Interviewer: The target is a DUF3795 domain-containing protein from Bacillota, possibly just one domain of it.

Target sequence: MTVMKEILSKCGFRCDLCPAYSENITCDEDKKAVSEGWKRLFGFEIPPEEIECVGCHNKGNHPDNGCPVRPCAVERNIENCGFCDNFECDALKTRTGFLDDYLKKRSVDISTADYERYIVPYESRERMKSIKSKNELDNNLK

Starting binder: QQQQQQRLYRYIVWVLRRFMKDEGVLEEIEKELKGLKLHQLERFLKLIKERIKAEGEITDEEIEEFLKEVKKQQ

Folding the sequences together gives this model.
Amino acid sequence: MTVMKEILSKCGFRCDLCPAYSENITCDEDKKAVSEGWKRLFGFEIPPEEIECVGCHNKGNHPDNGCPVRPCAVERNIENCGFCDNFECDALKTRTGFLDDYLKKRSVDISTADYERYIVPYESRERMKSIKSKNELDNNLK
Amino acid sequence: QQQQQQRLYRYIVWVLRRFMKDEGVLEEIEKELKGLKLHQLERFLKLIKERIKAEGEITDEEIEEFLKEVKKQQ
């Protein structure tokens, strides 16, 4: 049993921890569980056949097909938004912060299992800020 | 059990971050929570959840009082 290495989306989600990521999908029941879990927690209406995500670095299905961050980062040819000169733009702020107000009142109703499976992968705001800061430090040392 | 304790700890901190206002107080509480036994963490979470469900919010002072209460419960 091998732990998958960290894989970041363009906005800093942990694809390796995301239950929708293709490497984490082994059967149709996995797709149904993610579809139902996202509906239960976020109100998303994504059917099981559209759940499987190929990651931001590959062409193919991405369940959030309306995401503005991925196409911007792809056009700029950057690994993720932590390499963008316009950090922290409004699109990124919206993407990394989408759960804050939505989940505040509901946090006490979310089980620890749901927290680990459906929340932790998408807590990316501080991760992106850390990456940007490290990149600025590396550039200044040149 | 230690894995369950660590998961409960992280969940409690995540909940507190949604409601607490003073970052310095939160940092102190995080340190104290690491020293609690599993049953103390479970009781602390129960008190926090009950107050939030009843009142829609919770103050930093109330959180500190609940922490003090559960620490007395050896």

Designer: All the structures and binding effects here are predicted, and none has been measured.

Interviewer: What happens with W to Q at position 14 of the binder?

Designer: The variant ranks worse than the starting design, which remains our reference. The edit replaces a large aromatic side chain in helix 1 with a smaller, polar one. Neither binder has a reliable placement on the target, so I can only suggest that the lost hydrophobic surface matters.

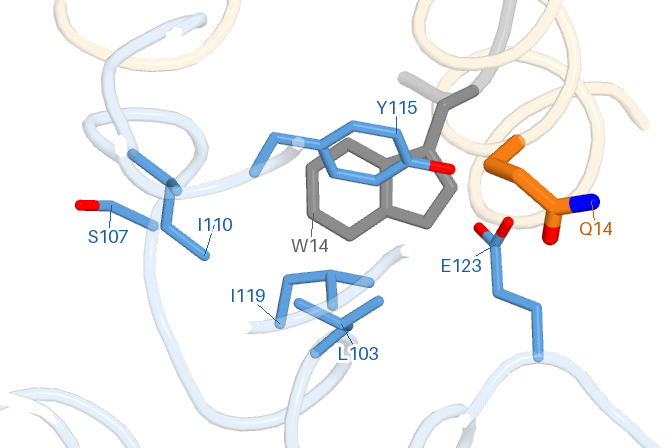
W to Q at position 14, with the old side chain in gray, the new one in orange, and target residues including L103, Y115 and I119 in blue. The close-ups each come from a single predicted structure, whose polar contacts are dashed; only those that persist from model to model count as bonds in the text.

Interviewer: And Y to W at position 11, in the same helix?

Designer: The modelled interaction gets weaker. Tryptophan keeps the aromatic character, but it is bulkier and lacks tyrosine's hydroxyl. With the pose uncertain before and after, I can't say which difference counts.

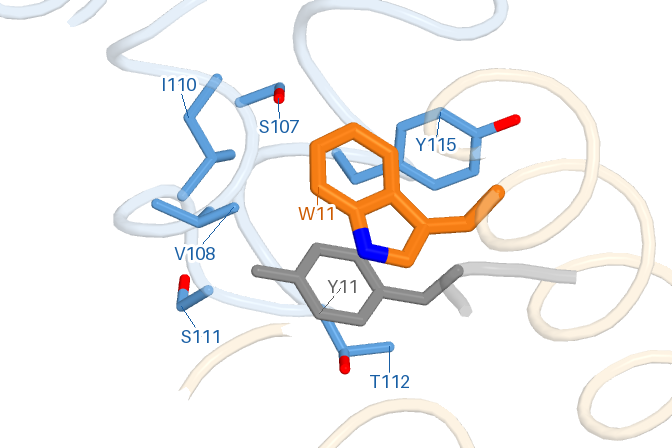
Y to W at position 11, shown with target S107, I110, T112 and Y115.

Interviewer: What about K to E at position 46?

Designer: The ranking is essentially unchanged. This reverses a charge in helix 3, and the binder still has no well-defined position on the target. The reference keeps K46.

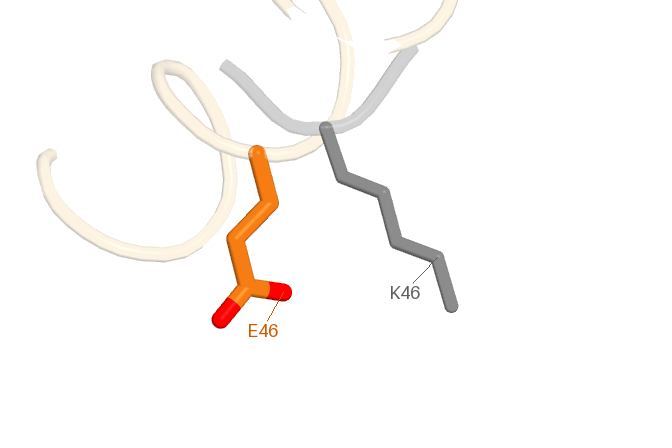
K to E at position 46, with no target residue near enough to be drawn.

Interviewer: How does R to K at position 7 fare?

Designer: It comes out about level with the reference. Both residues give helix 1 a long, positively charged side chain, so the chemistry changes little, and the docking stays unresolved.

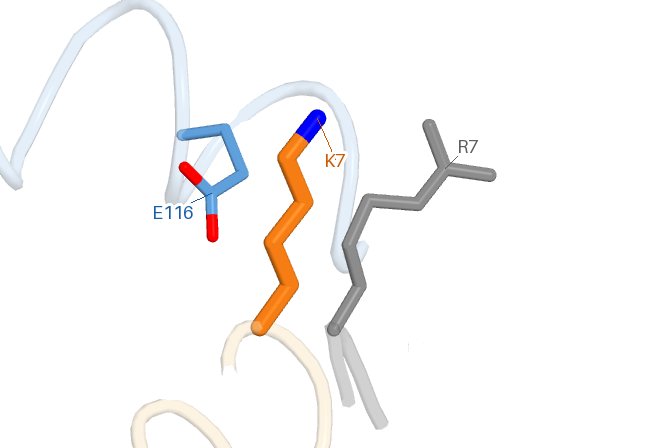
R to K at position 7, shown with target E116.

Interviewer: What does K to Y at position 49 do?

Designer: That edit is computed to be unfavorable. A flexible, charged side chain in helix 3 becomes a stiff aromatic one. Neither version docks convincingly, so no contacts explain the drop. K49 stays.

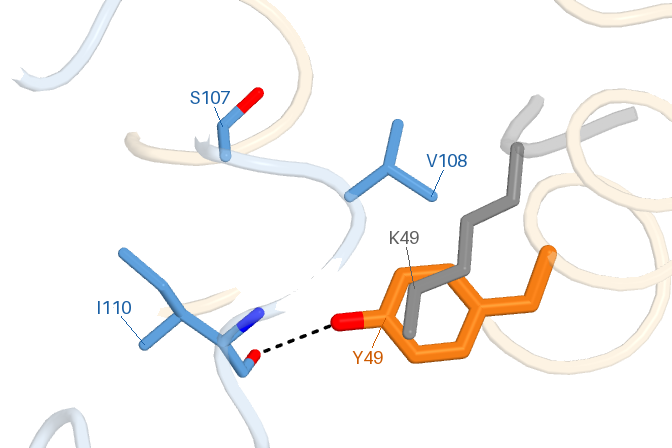
K to Y at position 49, shown with target S107, V108 and I110.

Interviewer: And L to Y at position 8?

Designer: The prediction hardly moves. Adding a ring and a hydroxyl at this spot in helix 1 leaves the binder's placement in doubt, and the reference keeps its leucine.

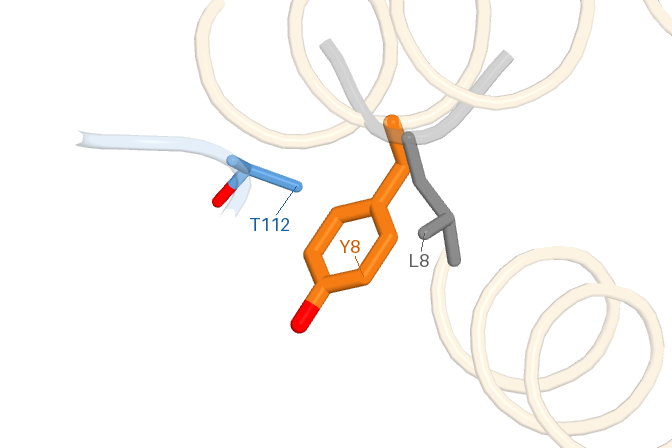
L to Y at position 8, shown with target T112.

Interviewer: What comes of R to K at position 10?

Designer: It ranks much as the reference does. This helix 1 edit preserves the positive charge while replacing arginine's broad guanidinium group with a compact amine. There is no dependable pose with either.

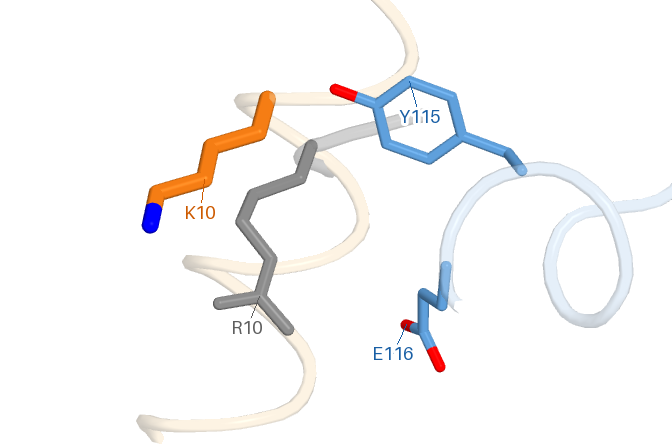
R to K at position 10, shown with target Y115 and E116.

Interviewer: How about Y to N at position 11?

Designer: The variant ranks worse. Asparagine can form hydrogen bonds, but it is short, has no ring and tends to suit helices poorly. Any of those could contribute, and the uncertain poses don't distinguish them.

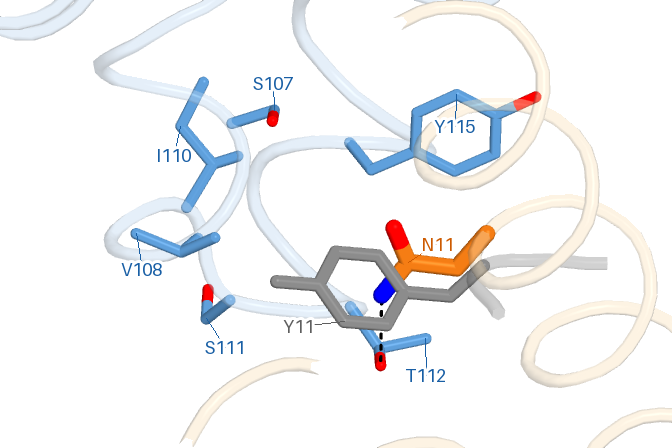
Y to N at position 11, shown with target I110, S111, T112 and Y115.

Interviewer: And Y to P at position 11?

Designer: Here the modelled interaction weakens. Proline removes the aromatic ring and also the backbone NH that helps hold a helix together. It may distort helix 1, though without a trustworthy complex that is only an inference.

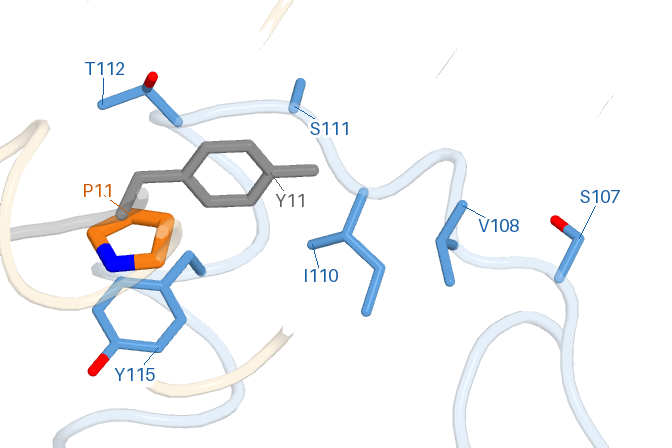
Y to P at position 11, shown with target S107, I110, T112 and Y115.

Interviewer: What happens with R to Y at position 10?

Designer: There is no appreciable change in rank. Where the arginine had no contacts I could rely on, the tyrosine just grazes target Y115. That marginal contact brings no clear benefit, and R10 stays.

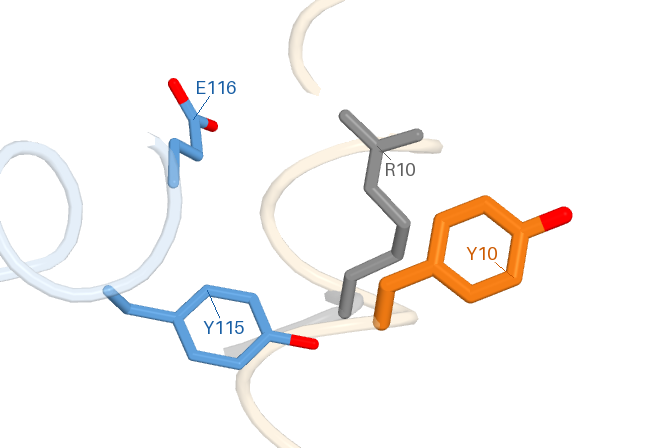
R to Y at position 10, shown with target Y115 and E116.

Interviewer: What about Y to E at position 11?

Designer: It is computed to be unfavorable. Glutamate generally suits helices, so poor helix formation is unlikely to explain every loss at this position. Losing the ring or gaining a negative charge may be responsible, but the placement remains too uncertain to tell. The starting design is still the reference.

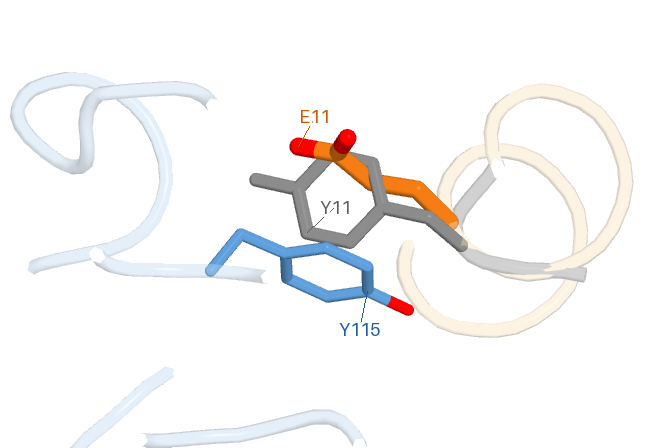
Y to E at position 11, with the old binder overlaid on the new pose and target Y115 drawn.

Interviewer: How does R to V at position 7 fare?

Designer: The modelled interaction gets stronger, and this variant becomes the reference. The binder now has a credible pose, with V7 resting against E116 in a target helix.

You might expect arginine to suit a glutamate neighbor, but neither arginine nor lysine here gave a settled complex. My inference is that a short, nonpolar side chain fits against the carbon portion of E116 and lets helix 1 sit closer.

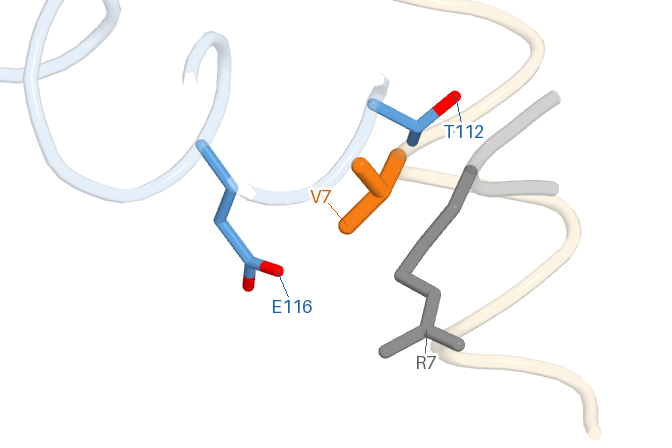
R to V at position 7, shown with target T112 and E116.

Interviewer: With V7 in place, what does W to F at position 14 do?

Designer: The ranking is about the same. W14 lies against target L103, S107, I110, Y115 and I119, a largely hydrophobic patch, and makes a hydrogen bond to target E123. Phenylalanine covers the same patch but cannot make that bond, while binder V15 picks up a contact with target S107.

Alongside the earlier loss with glutamine, this suggests that a large hydrophobic ring matters more than the hydrogen bond. The reference keeps W14.

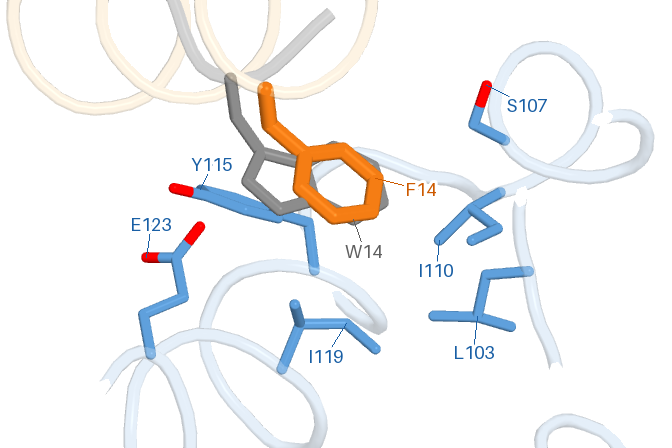
W to F at position 14, shown with target L103, S107, I110, Y115, I119 and E123.

Interviewer: What about Y to W at position 11, this time on the V7 reference?

Designer: It ranks far worse. Y11 forms hydrogen bonds to the target backbone at S107 and I110, and leans against target T112 and Y115. With tryptophan, the binder no longer finds a reliable pose.

This edit was unfavorable on the starting design too. The fused rings may be too bulky, or may present their hydrogen-bond donor in the wrong direction for this target loop.

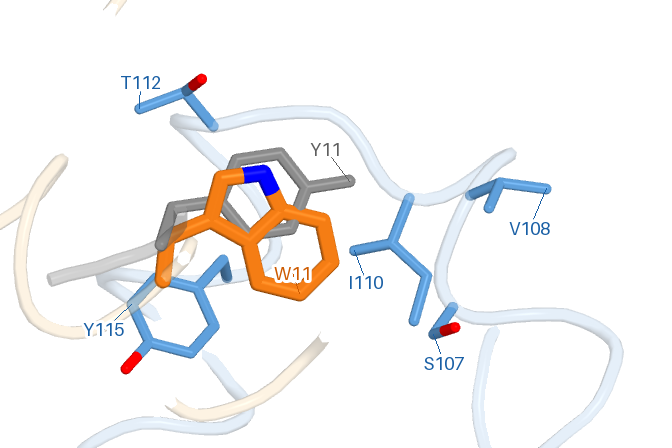
Y to W at position 11, shown with target S107, V108, I110, T112 and Y115.

Interviewer: And R to G at position 18?

Designer: The computed effect is roughly neutral. R18, in helix 1, forms a salt bridge with target D100, whereas glycine only brushes target K104 and K105. Binder K53 also loses its salt bridge to target D109, and binder V15 gains a contact with target S107.

Those salt bridges may contribute little overall, as is common where water competes for charged groups, or the new contacts may offset their loss. The reference is unchanged.

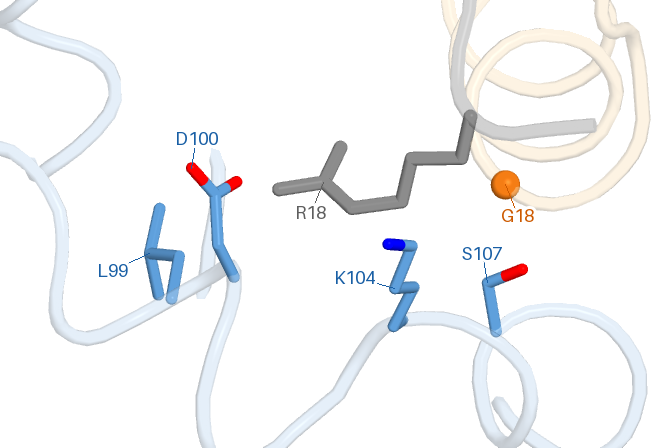
R to G at position 18, shown with target L99, D100, K104 and S107.

Interviewer: What is the effect of K to N at position 49?

Designer: The modelled interaction gets weaker. K49 reaches from helix 3 to lie along target V108 and form a hydrogen bond to its backbone. With asparagine, the pose becomes uncertain.

Tyrosine was also unfavorable here, on the starting design. Both results fit a need for lysine's combination of a long, flexible carbon chain and a charged hydrogen-bond donor at the tip. We keep K49.

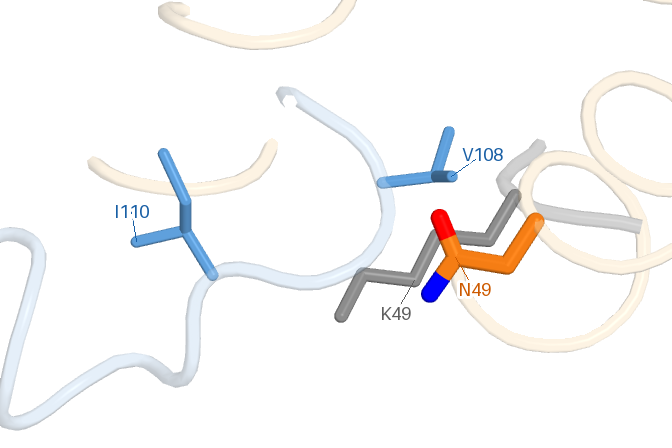
K to N at position 49, shown with target V108 and I110.

Interviewer: How does Y to H at position 11 come out?

Designer: It ranks far better and becomes the reference, carrying V7 with it. Like tyrosine, histidine makes a hydrogen bond to the backbone of target I110 and sits against target T112 and Y115. It gives up the bond to the backbone of S107, but adds contact with S111 and a hydrogen bond to T112.

I infer that a compact ring with polar nitrogens fits the junction between this target loop and the following helix especially well. That would agree with the other edits here, since tryptophan is larger, and asparagine, glutamate and proline have no aromatic ring.

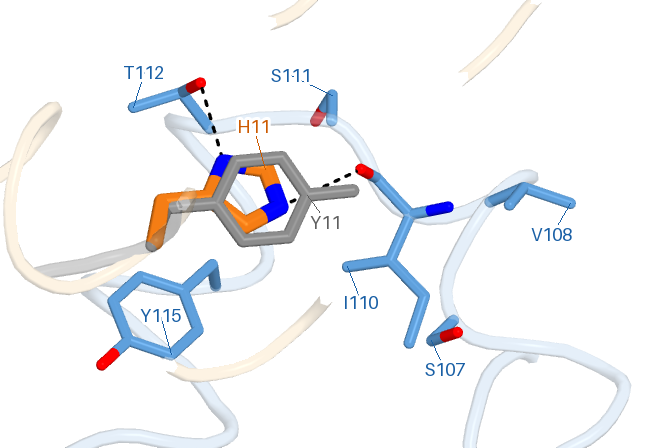
Y to H at position 11, shown with target S107, I110, S111, T112 and Y115.

Interviewer: On that reference, what happens with R to L at position 18?

Designer: The edit is computed to be favorable, so L18 joins V7 and H11 in the reference. The salt bridge to target D100 goes. Instead, leucine nestles against target D100 and K104, and its backbone makes a hydrogen bond with K104. Meanwhile, binder F19 shifts from target V108 to K104, and binder K53 loses contact with V108.

Glycine removed the same salt bridge without a gain, although on an earlier reference. That suggests the benefit comes from what leucine adds: a helix-friendly, nonpolar side chain that can cover the carbon portions of charged residues.

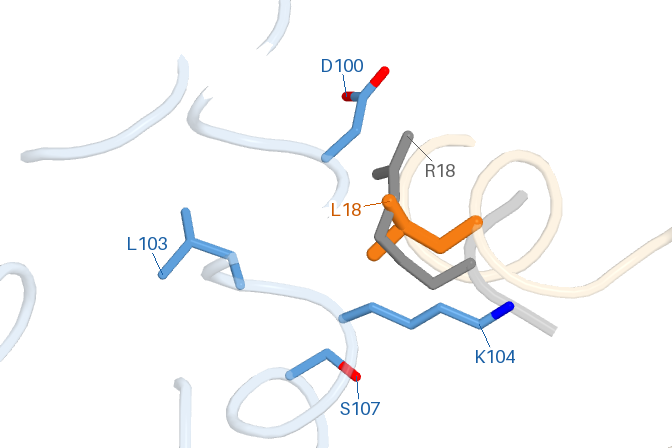
R to L at position 18, shown with target D100, L103, K104 and S107.

Interviewer: And F to E at position 19?

Designer: The modelled interaction gets much weaker. F19, in helix 1, lies against target K104. Glutamate loses that contact and makes a hydrogen bond to target S107, with no salt bridge to the lysine.

The likely lesson is that K104 serves this part of the binder as a nonpolar surface, and a polar bond nearby does not make up for losing the ring. F19 stays.

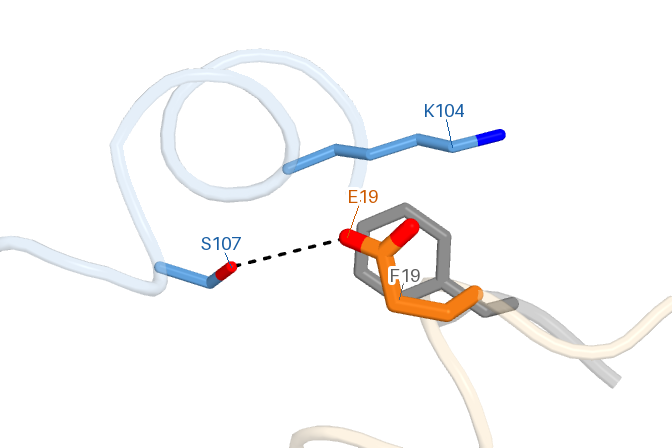
F to E at position 19, shown with target K104 and S107.

Interviewer: Which design is best overall?

Designer: The one combining R to V at position 7, Y to H at position 11 and R to L at position 18. It ranks far better than the starting design, and its interface is predicted with confidence.

Final binder: QQQQQQVLYRHIVWVLRLFMKDEGVLEEIEKELKGLKLHQLERFLKLIKERIKAEGEITDEEIEEFLKEVKKQQ

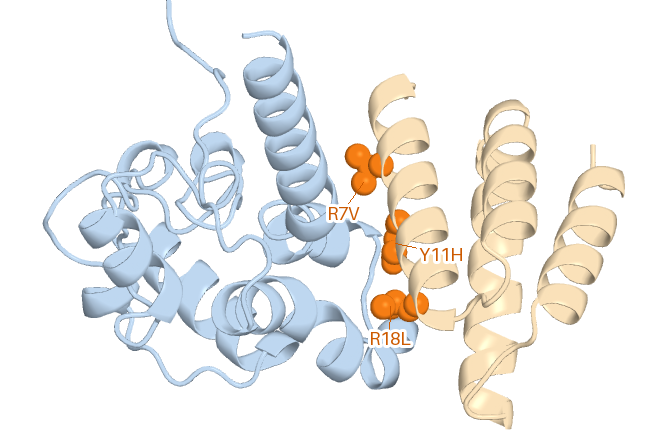
The whole final complex, with the target in pale blue, the binder in pale orange, and side chains that differ from the start as orange spheres.

Interviewer: So what does this target want from a binder?

Designer: The predictions favor a helix laid across the target's surface from D100 to E123, with binder positions 7, 10, 11, 14, 18 and 19 carrying most of the interface. At 11 they favor histidine, a small polar ring that can form hydrogen bonds to target T112 and the I110 backbone. At 14 they favor a large aromatic group over the patch formed by target L103, I110, Y115 and I119, with tryptophan and phenylalanine faring similarly.

On either side, they favor nonpolar side chains even against charged target residues: valine at 7 against E116, leucine at 18 against D100 and K104, and phenylalanine at 19 against K104. Binder R10 contacts target Y115 and V120 and forms a salt bridge with E123. Its importance is unsettled, because lysine and tyrosine made little difference there and were tried only on the starting design.

From helix 3, the predictions favor lysine at 49, which in the final design lies against target V108 and makes a hydrogen bond to the I110 backbone. Binder I52 also touches V108, but was never varied.

They disfavor tryptophan, asparagine, proline or glutamate at 11, glutamine at 14, glutamate at 19, and tyrosine or asparagine at 49. Above all, they argue against choosing side chains by opposite charge alone, since at positions 7, 18 and 19 a nonpolar residue ranks better than the apparent charge partner.